# Antibody contacts with a UPF0033 domain

The target was a bacterial UPF0033 domain-containing protein.

Target sequence: MVEVDVRGLSCPIPVVKTKKAMEQNPGQTLAVLTDNETSRENVSRLAENWGYQVQVEKVAGGYRLLLTPNKS

Starting antibody Fv, numbered sequentially along each chain: VH: QVQLEQSGAEVKKPGSSVKVSCKASGPSSLSHHVSWVRQAPGQGLEWMGRILPVRDVRNYAQKFQGRVTFTADKSTATSYMELRSLKSEDTAVYYCARDVYLLTGDILDVWGLGTTVTVSS VL: DIVMTQSPLSLPVIPGEPASISCRSSQSLSNSAGFNYLDWYLQKPGQSPQLLIYLASYRDSGVPDRFSGSGSGTDFTLTISRVEAEDVGVYYCLQTFNVRSYTFGGGTKLEIK

Folding the sequences together gives this model.
């Protein structure tokens, strides 16, 4: 599982880093650590656009997003 | 700059199929969606759906579900739209558009010139 | 599907005067972060559509300052502060809130009186 920490980062950087991680790790589940609603929403929308299932877990200080690639 | 080159005009009989191509030229990547939009004569724009070639993800507008198929050839940077069981109502200009993620929005930032499909008996 | 309703259908304008075009959606286009998934396109006579405004209020590169977008939720407005002859064409709003099912408004034809 690949971890992507985007806490403390401003729009659009969380999306840019997450997209790069998806491209560099095709077929792998990603765990994205966010600390605000904007990052959670924008990363979730990106993942949906790219054919990932999104599971959101509220954690201390933000959200942990589990991005599971759909079968191709 | 990216340009989208579409295949030429077609005249079709009712009940047949049409396949329109959309080739990206210039610096391009297949890491974006291609949206398909049609416009009947004197009418507004109608979104048909989109494809993300790199992930092989497709979304079809409900109206076209079951009649349209999107495909892509990554080696030639070409996307295709095939519409089956043509009716006279399918007479339209068919556009492809590059569908990119900017900030958090999905925008149609580059459009092809359109392909006129005429369905007549 | 989210229904998009534009008004007016036709908008005749005197050059130099302001113009305002309305787009209303059947459900909110706002997400919890406050982004509004509503775009504006212009189709000039004989041309392909071109992007003007995205996310309700962001001007695309190269779009003149006289174009501005406003609104949120279900009600959106495109404003042209001073209409010029080159602004004629049909204006469309587009919702992309549902990434699986975009819908255009019916269009507003801007004409010079």
């Amino acid at each position: 599982m690949v971890e992507v920490d985007v806490r403390g980062l401003s729009c659009p950087i969380p999306v840019v880093k997450t997209k790069k991680a998806m491209e560099q790790n095709p077929g792998q589940t990603l765990a994205v650590l966010t600390d605000n609603e904007t990052s959670r929403e924008n990363v979730s929308r990106l993942a949906e656009n790219w054919g990932y299932q999104v599971q959101v877990e509220k954690v201390a200080g933000g959200y942990r997003l589990l991005l599971t690639p759909n079968k191709s | 700059q990216v340009q989208l080159e579409q295949s030429g005009a077609e005249v079709k009989k009712p009940g047949s199929s049409v396949k329109v191509s959309c080739k990206a030229s210039g610096p391009s990547s297949l890491s974006h969606h291609v949206s398909w939009v049609r416009q009947a004569p004197g009418q507004g724009l109608e979104w048909m759906g989109r494809i993300l070639p790199v992930r092989d993800v497709r979304n079809y507008a409900q109206k076209f579900q079951g009649r349209v198929t999107f495909t892509a050839d990554k080696s030639t940077a070409t996307s295709y739209m095939e519409l089956r069981s043509l009716k006279s109502e399918d007479t339209a200009v068919y556009y492809c558009a590059r569908d990119v993620y900017l900030l958090t929005g999905d925008i149609l930032d580059v459009w092809g010139l359109g392909t006129t499909v005429t369905v007549s008996s | 599907d989210i229904v998009m309703t534009q008004s007016p259908l036709s908008l005749p304008v005197i050059p130099g005067e302001p113009a305002s075009i309305s787009c209303r959606s059947s459900q909110s286009l706002s997400n919890s972060a406050g982004f509004n998934y509503l775009d504006w396109y212009l189709q000039k006579p004989g041309q392909s559509p071109q992007l003007l405004i995205y996310l309700a209020s962001y001007r695309d590169s190269g779009v003149p300052d006289r174009f501005s977008g406003s609104g949120s939720g279900t009600d959106f407005t495109l404003t042209i502060s001073r209409v010029e002859a080159e602004d004629v064409g049909v204006y469309y709003c587009l919702q992309t809130f549902n990434v699986r099912s975009y819908t255009f408004g019916g269009g507003t034809k801007l004409e010079i009186k």

All structures and outcomes here were computed, and none was checked by experiment.

## Contacts along the target's E41–W50 helix

The first candidate, heavy-chain L52->F/R55->K/D106->Y, had a strongly negative predicted binding outlook against its parent, the starting design. L52 and R55 in CDR-H2 had rested against target W50, with R55 also hydrogen bonding to its backbone. D106 in CDR-H3 had formed a salt bridge with target R45, which tyrosine cannot do. The candidate could not be docked reliably, so the damage could not be traced to one edit.

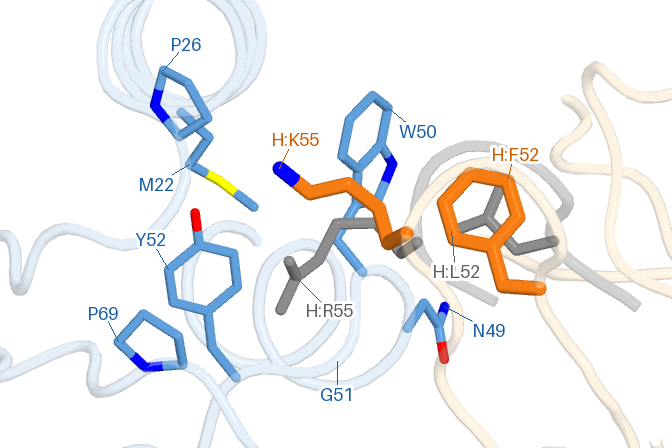
Heavy-chain R55->K and L52->F near target N49, W50 and Y52, with old side chains gray, new ones orange and target residues blue. The close-ups each come from a single predicted structure, whose polar contacts are dashed; the text follows the consensus of the predictions, so the two can differ.

For heavy-chain T104->I/D106->G with light-chain S32->N/T96->Q, the predicted effect on binding was very unfavorable. Heavy-chain T104 had hydrogen bonded to target N42, light-chain S32 to target E37, R40 and E41, and the light-chain T96 backbone to target R45. Disturbing this polar network while removing the charge of heavy-chain D106 may have been too much, but no dependable structure emerged.

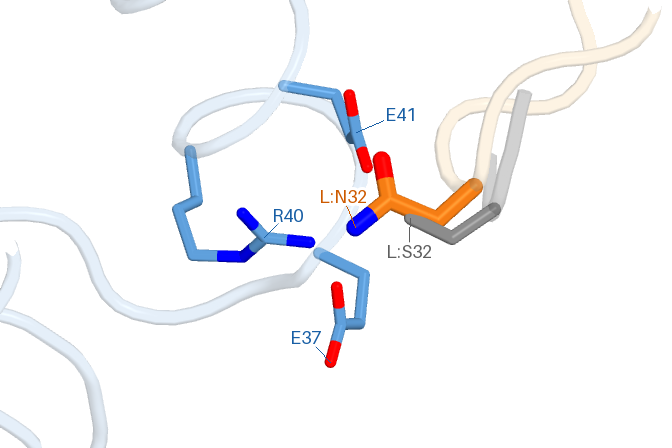
Light-chain S32->N, overlaid on the earlier pose, near target E37, R40 and E41.

Light-chain V99->Y was predicted to bind more strongly than the parent. In CDR-L3, valine had touched target R45 and E48, and tyrosine extended that contact to N49. The broad ring probably covered more of the helix, outweighing a lost hydrogen bond from light-chain S32 to target E37. This candidate became the parent.

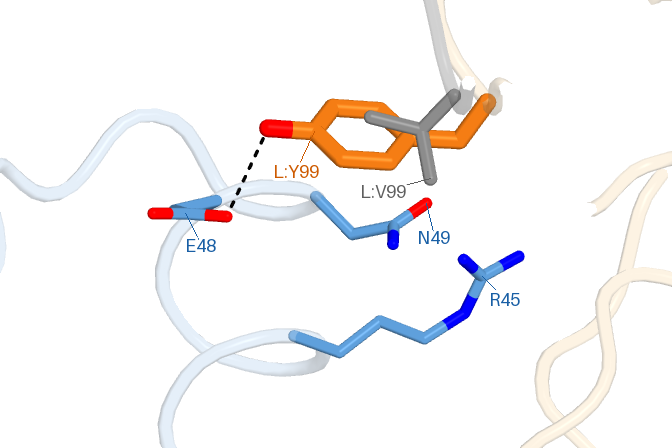
Light-chain V99->Y beside target R45, E48 and N49.

Light-chain Y99->H rendered the binder far less potent in the prediction, and its position on the target became uncertain. Histidine is aromatic too, but smaller and more polar. Since valine had also been tolerated, the site may need a nonpolar surface against target R45 and E48. Tyrosine stayed.

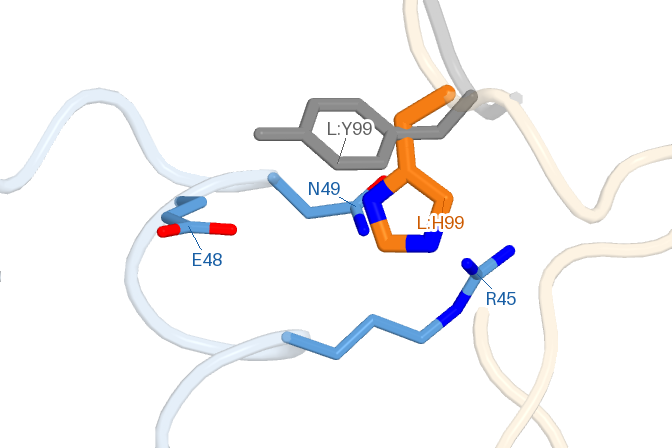
Light-chain Y99->H, overlaid on the earlier pose, beside target R45, E48 and N49.

The model suggested that light-chain T96->G left affinity lower than before. The CDR-L3 backbone still hydrogen bonded to target R45. However, heavy-chain D106 traded its salt bridge with R45 for a hydrogen bond to target N49, and heavy-chain Y101 lost its bond to the target N42 backbone. Threonine may have helped hold the neighboring loops in place, and it was retained.

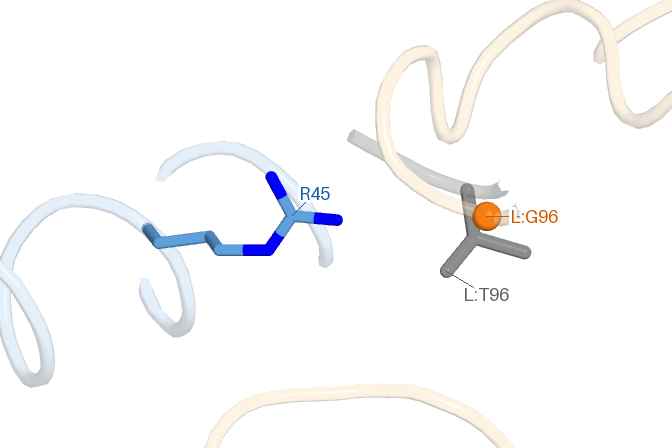
Light-chain T96->G next to target R45.

## CDR-H3 and the surrounding loops

The binder bearing heavy-chain L103->G/T104->V was predicted to engage the target more tightly than the parent did. L103 had leaned on target P12, whereas glycine made a backbone hydrogen bond to target N42. Valine gave up threonine's hydrogen bonds to target N42 and R45 but still lay against N42. Less bulk may have let CDR-H3 settle differently, though neither edit was tested alone. Both were carried forward.

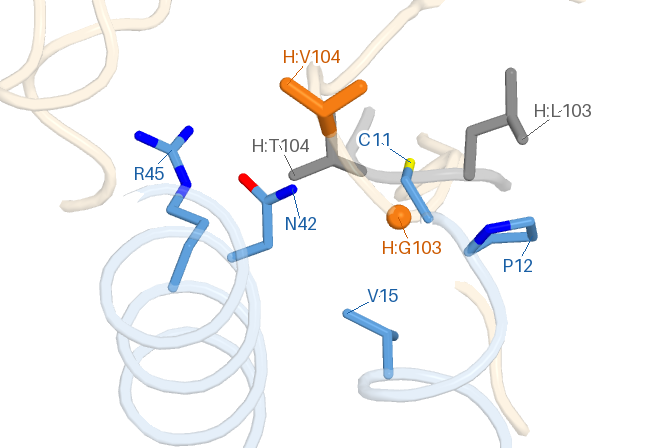
Heavy-chain L103->G and T104->V near target P12, V15, N42 and R45.

Heavy-chain H33->F/V54->I/Y101->L with light-chain S32->R had a positive predicted binding outlook. On the heavy chain, F33 kept contact with target N49 without histidine's hydrogen bond, and I54 stayed on target W50. L101 left the tyrosine's contacts with target N42, R45 and L46 and lay against V15 and K19.

Light-chain R32 replaced serine's hydrogen bonds with packing on target E41, despite sitting near the positive charge of R40. Elsewhere, heavy-chain V104 reached target P12 and light-chain F35 reached target C11. Better nonpolar fit may explain the gain, which belonged to the whole set. This became the parent.

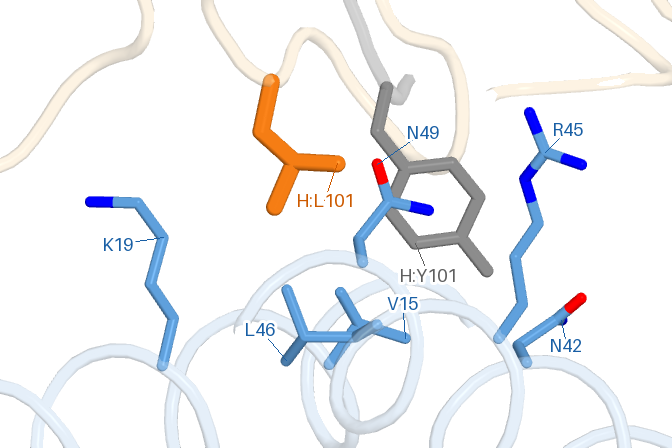
Heavy-chain Y101->L among target V15, K19, N42, R45 and L46.

The computed effect of heavy-chain D56->G on binding was essentially null. This CDR-H2 aspartate had only grazed target S72, and glycine made no lasting contact, so the side chain probably contributed little. Heavy-chain L101 also lost contact with target K19 without apparent cost. The parent was kept.

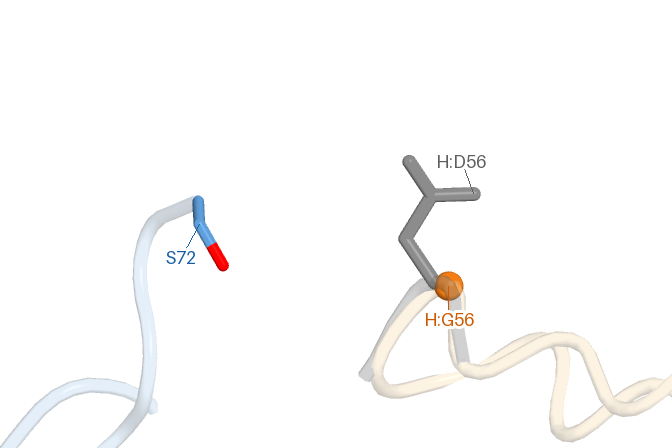
Heavy-chain D56->G near target S72.

Against the parent, heavy-chain I54->L/L101->K/G103->V with light-chain Y37->W was predicted to be much weaker. Lysine brought a positive charge to a position facing target V15 and K19, and valine added bulk near target P12. Heavy-chain I54 had supported target W50, and light-chain Y37 had supported target R45. Repulsion or crowding was plausible, but no reliable complex was available to show either.

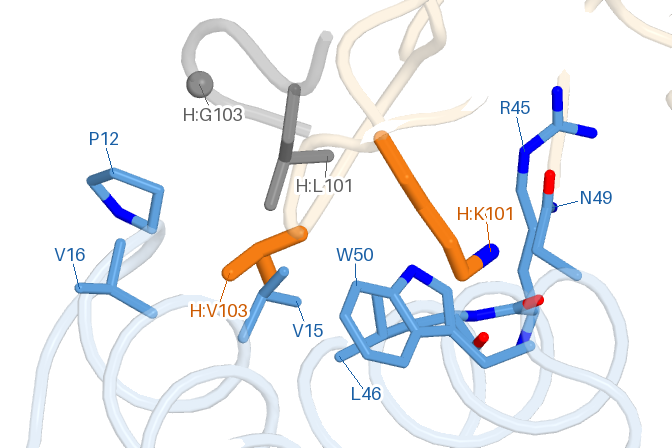
Heavy-chain G103->V and L101->K, overlaid on the earlier pose, near target P12, V15 and L46.

## CDR-H1 and the rim of the interface

Heavy-chain S31->T/R58->K with light-chain D60->F left predicted potency about unchanged. In CDR-H1, threonine kept serine's packing against target E23 but lost its hydrogen bond, suggesting that the bond mattered little. The other edited positions had no stable contact with the target before or after. These edits were not adopted.

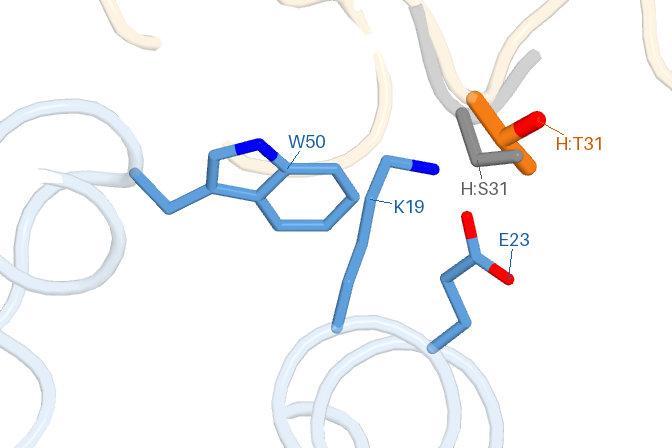
Heavy-chain S31->T near target K19, E23 and W50.

According to the model, heavy-chain S29->F/D99->A/L101->F with light-chain F35->D left affinity far lower, and the binding mode was unresolved. Light-chain F35 had covered target C11 and N42, where a small charged aspartate would be a poor substitute. Heavy-chain L101 had touched target V15 and K19, but tyrosine had once fitted there, so a ring alone was an unconvincing explanation. Heavy-chain S29 and D99 had made no consistent target contact.

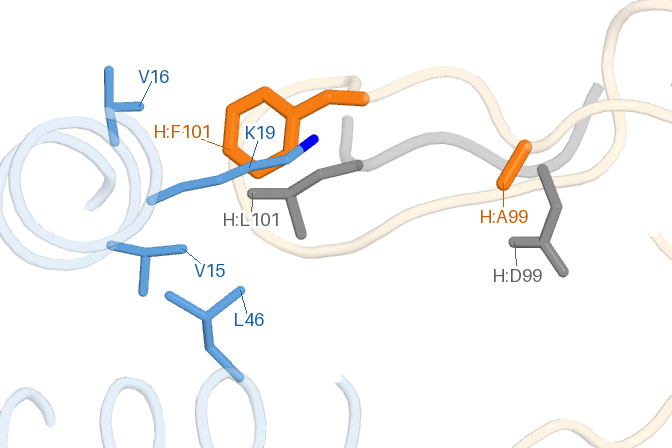
Heavy-chain L101->F and D99->A near target V15, V16, K19 and L46.

The binder bearing heavy-chain L30->T/V34->M and light-chain D60->F was expected to engage the target more tightly than the parent did. None of these residues held steady contact with the target, but the heavy-chain S31 backbone gained a hydrogen bond to target K19. The edits flanking S31 may have reshaped CDR-H1, since light-chain D60->F had already appeared in a neutral candidate. All were carried forward.

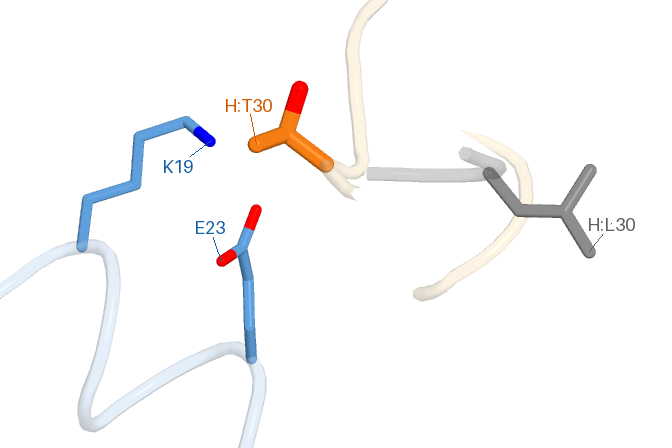
Heavy-chain L30->T near target K19 and E23, with the old binder overlaid on the new pose.

For heavy-chain S31->L/V57->Q with light-chain A33->H/T96->Y, the predicted binding outlook was strongly negative. Light-chain H33 added hydrogen bonds to target T38 and E41, and light-chain Y96 kept the backbone bond to target R45. Heavy-chain Q57 stayed peripheral.

However, heavy-chain L31 lost the bond to target K19, heavy-chain R55 no longer lay against target W50 and Y52, and the salt bridge from heavy-chain D106 to target R45 broke. The larger side chains may have displaced the binder, costing more than the new bonds returned.

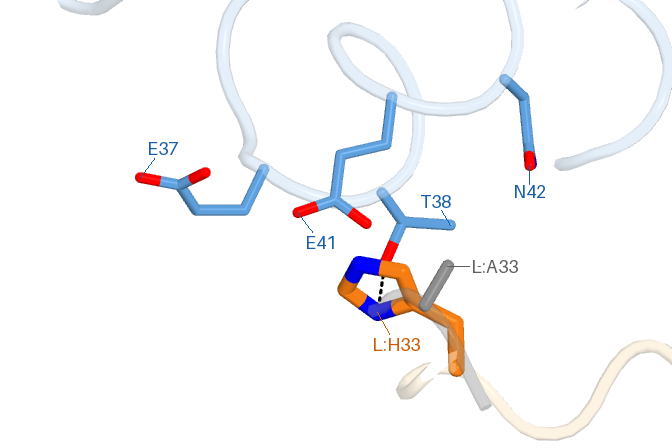
Light-chain A33->H beside target E37, T38, E41 and N42.

Heavy-chain S31->T with light-chain N31->S had a roughly null predicted effect on binding. The threonine added a backbone hydrogen bond to target E23 and contact with W50, while the serine replaced packing on target E41 with a hydrogen bond. Heavy-chain V104 lost target P12, and heavy-chain D106 switched from target R45 to N49. Gains and losses apparently balanced, and the parent stayed.

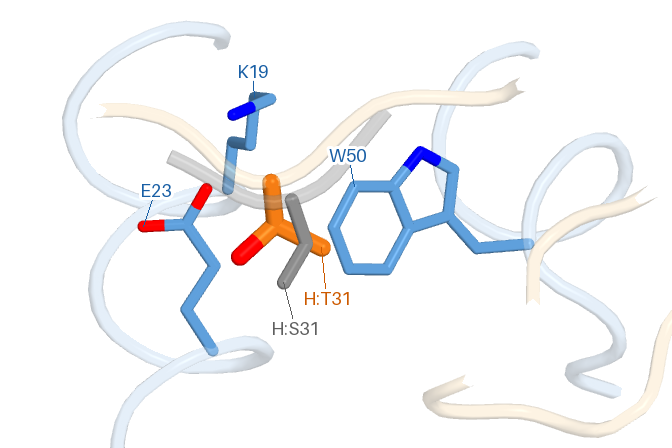
Heavy-chain S31->T beside target K19, E23 and W50.

Heavy-chain S31->T/D109->A was computed to be much weaker than the parent. T31 preserved serine's contacts with target K19 and E23, and position 109 made no stable target contact. Yet heavy-chain V104 lost target P12, light-chain F35 lost target C11, and the salt bridge to target R45 broke. Because S31->T had appeared in neutral candidates, D109->A was the likelier cause, perhaps by unsettling the base of CDR-H3.

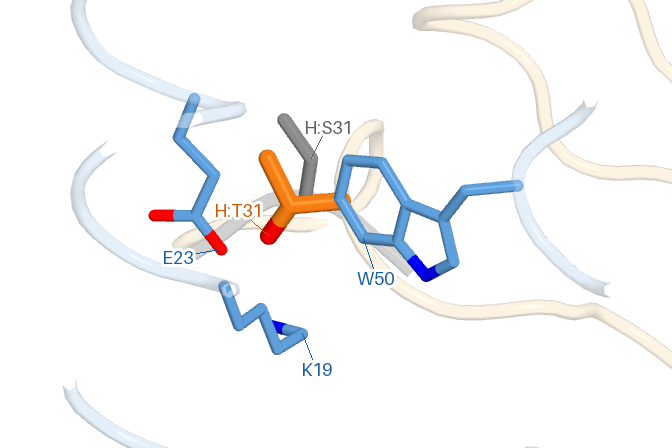
Heavy-chain S31->T with target K19, E23 and W50.

Heavy-chain S31->Q/I54->K/R55->D/V104->H rendered the binder far less potent in the model, with no trustworthy placement on the target. S31 had contacted target K19 and E23. I54 and V104 had offered nonpolar surfaces to target W50 and P12, respectively, and both became polar. R55 had hydrogen bonded to the backbone of target W50, G51 and N70, a role that a short acidic side chain is unlikely to fill. Any of these changes could have contributed.

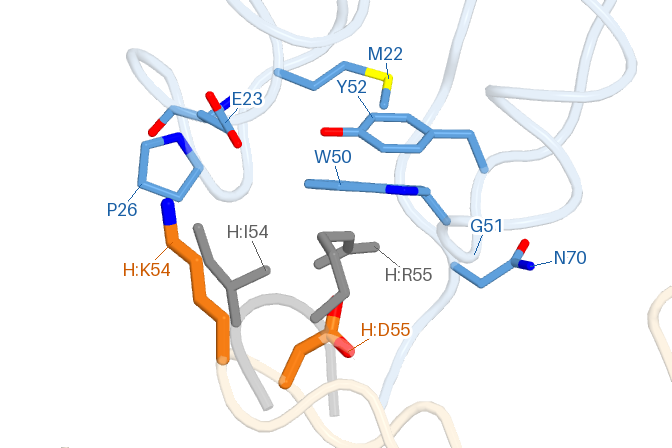
Heavy-chain R55->D and I54->K, overlaid on the earlier pose, near target W50, G51, Y52 and N70.

## The interface as a whole

The best design carried heavy-chain L30->T/H33->F/V34->M/V54->I/Y101->L/L103->G/T104->V and light-chain S32->R/D60->F/V99->Y. It was predicted to bind far better than the starting design, with a confidently modelled interface.

Final sequence: VH: QVQLEQSGAEVKKPGSSVKVSCKASGPSSTSHFMSWVRQAPGQGLEWMGRILPIRDVRNYAQKFQGRVTFTADKSTATSYMELRSLKSEDTAVYYCARDVLLGVGDILDVWGLGTTVTVSS VL: DIVMTQSPLSLPVIPGEPASISCRSSQSLSNRAGFNYLDWYLQKPGQSPQLLIYLASYRFSGVPDRFSGSGSGTDFTLTISRVEAEDVGVYYCLQTFNYRSYTFGGGTKLEIK

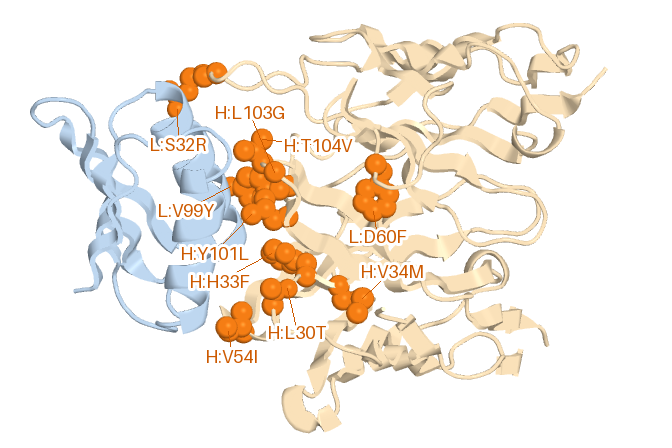
The final complex, with the target pale blue, the binder pale orange and side chains that differ from the start as orange spheres.

The predictions favored a binder built around target R45, N49 and W50. Target R45 was held by acidic heavy-chain D106, the ring of light-chain Y37 and the backbone of light-chain T96 and F97. Tyrosine was the best residue tried at light-chain 99, spanning target R45, E48 and N49. Heavy-chain F33 and R50 gave target N49 a ring and a hydrogen bond, while aliphatic heavy-chain L52 and I54 and the long donor R55 surrounded target W50.

Toward target C11, P12, V15 and N42, the predictions favored nonpolar heavy-chain L101 and V104 and light-chain F35, with glycine at heavy-chain 103. Near target K19 and E23, a small serine or threonine suited heavy-chain 31.

The clearest substitutions to avoid were histidine at light-chain 99 and glycine at light-chain 96. Evidence from grouped edits also argued against charges at the nonpolar contacts and against replacing heavy-chain R55, D106 or D109. Extra hydrogen bonds did not reliably improve predicted binding, and residues away from the target appeared to matter, probably by shaping the loops that touched it.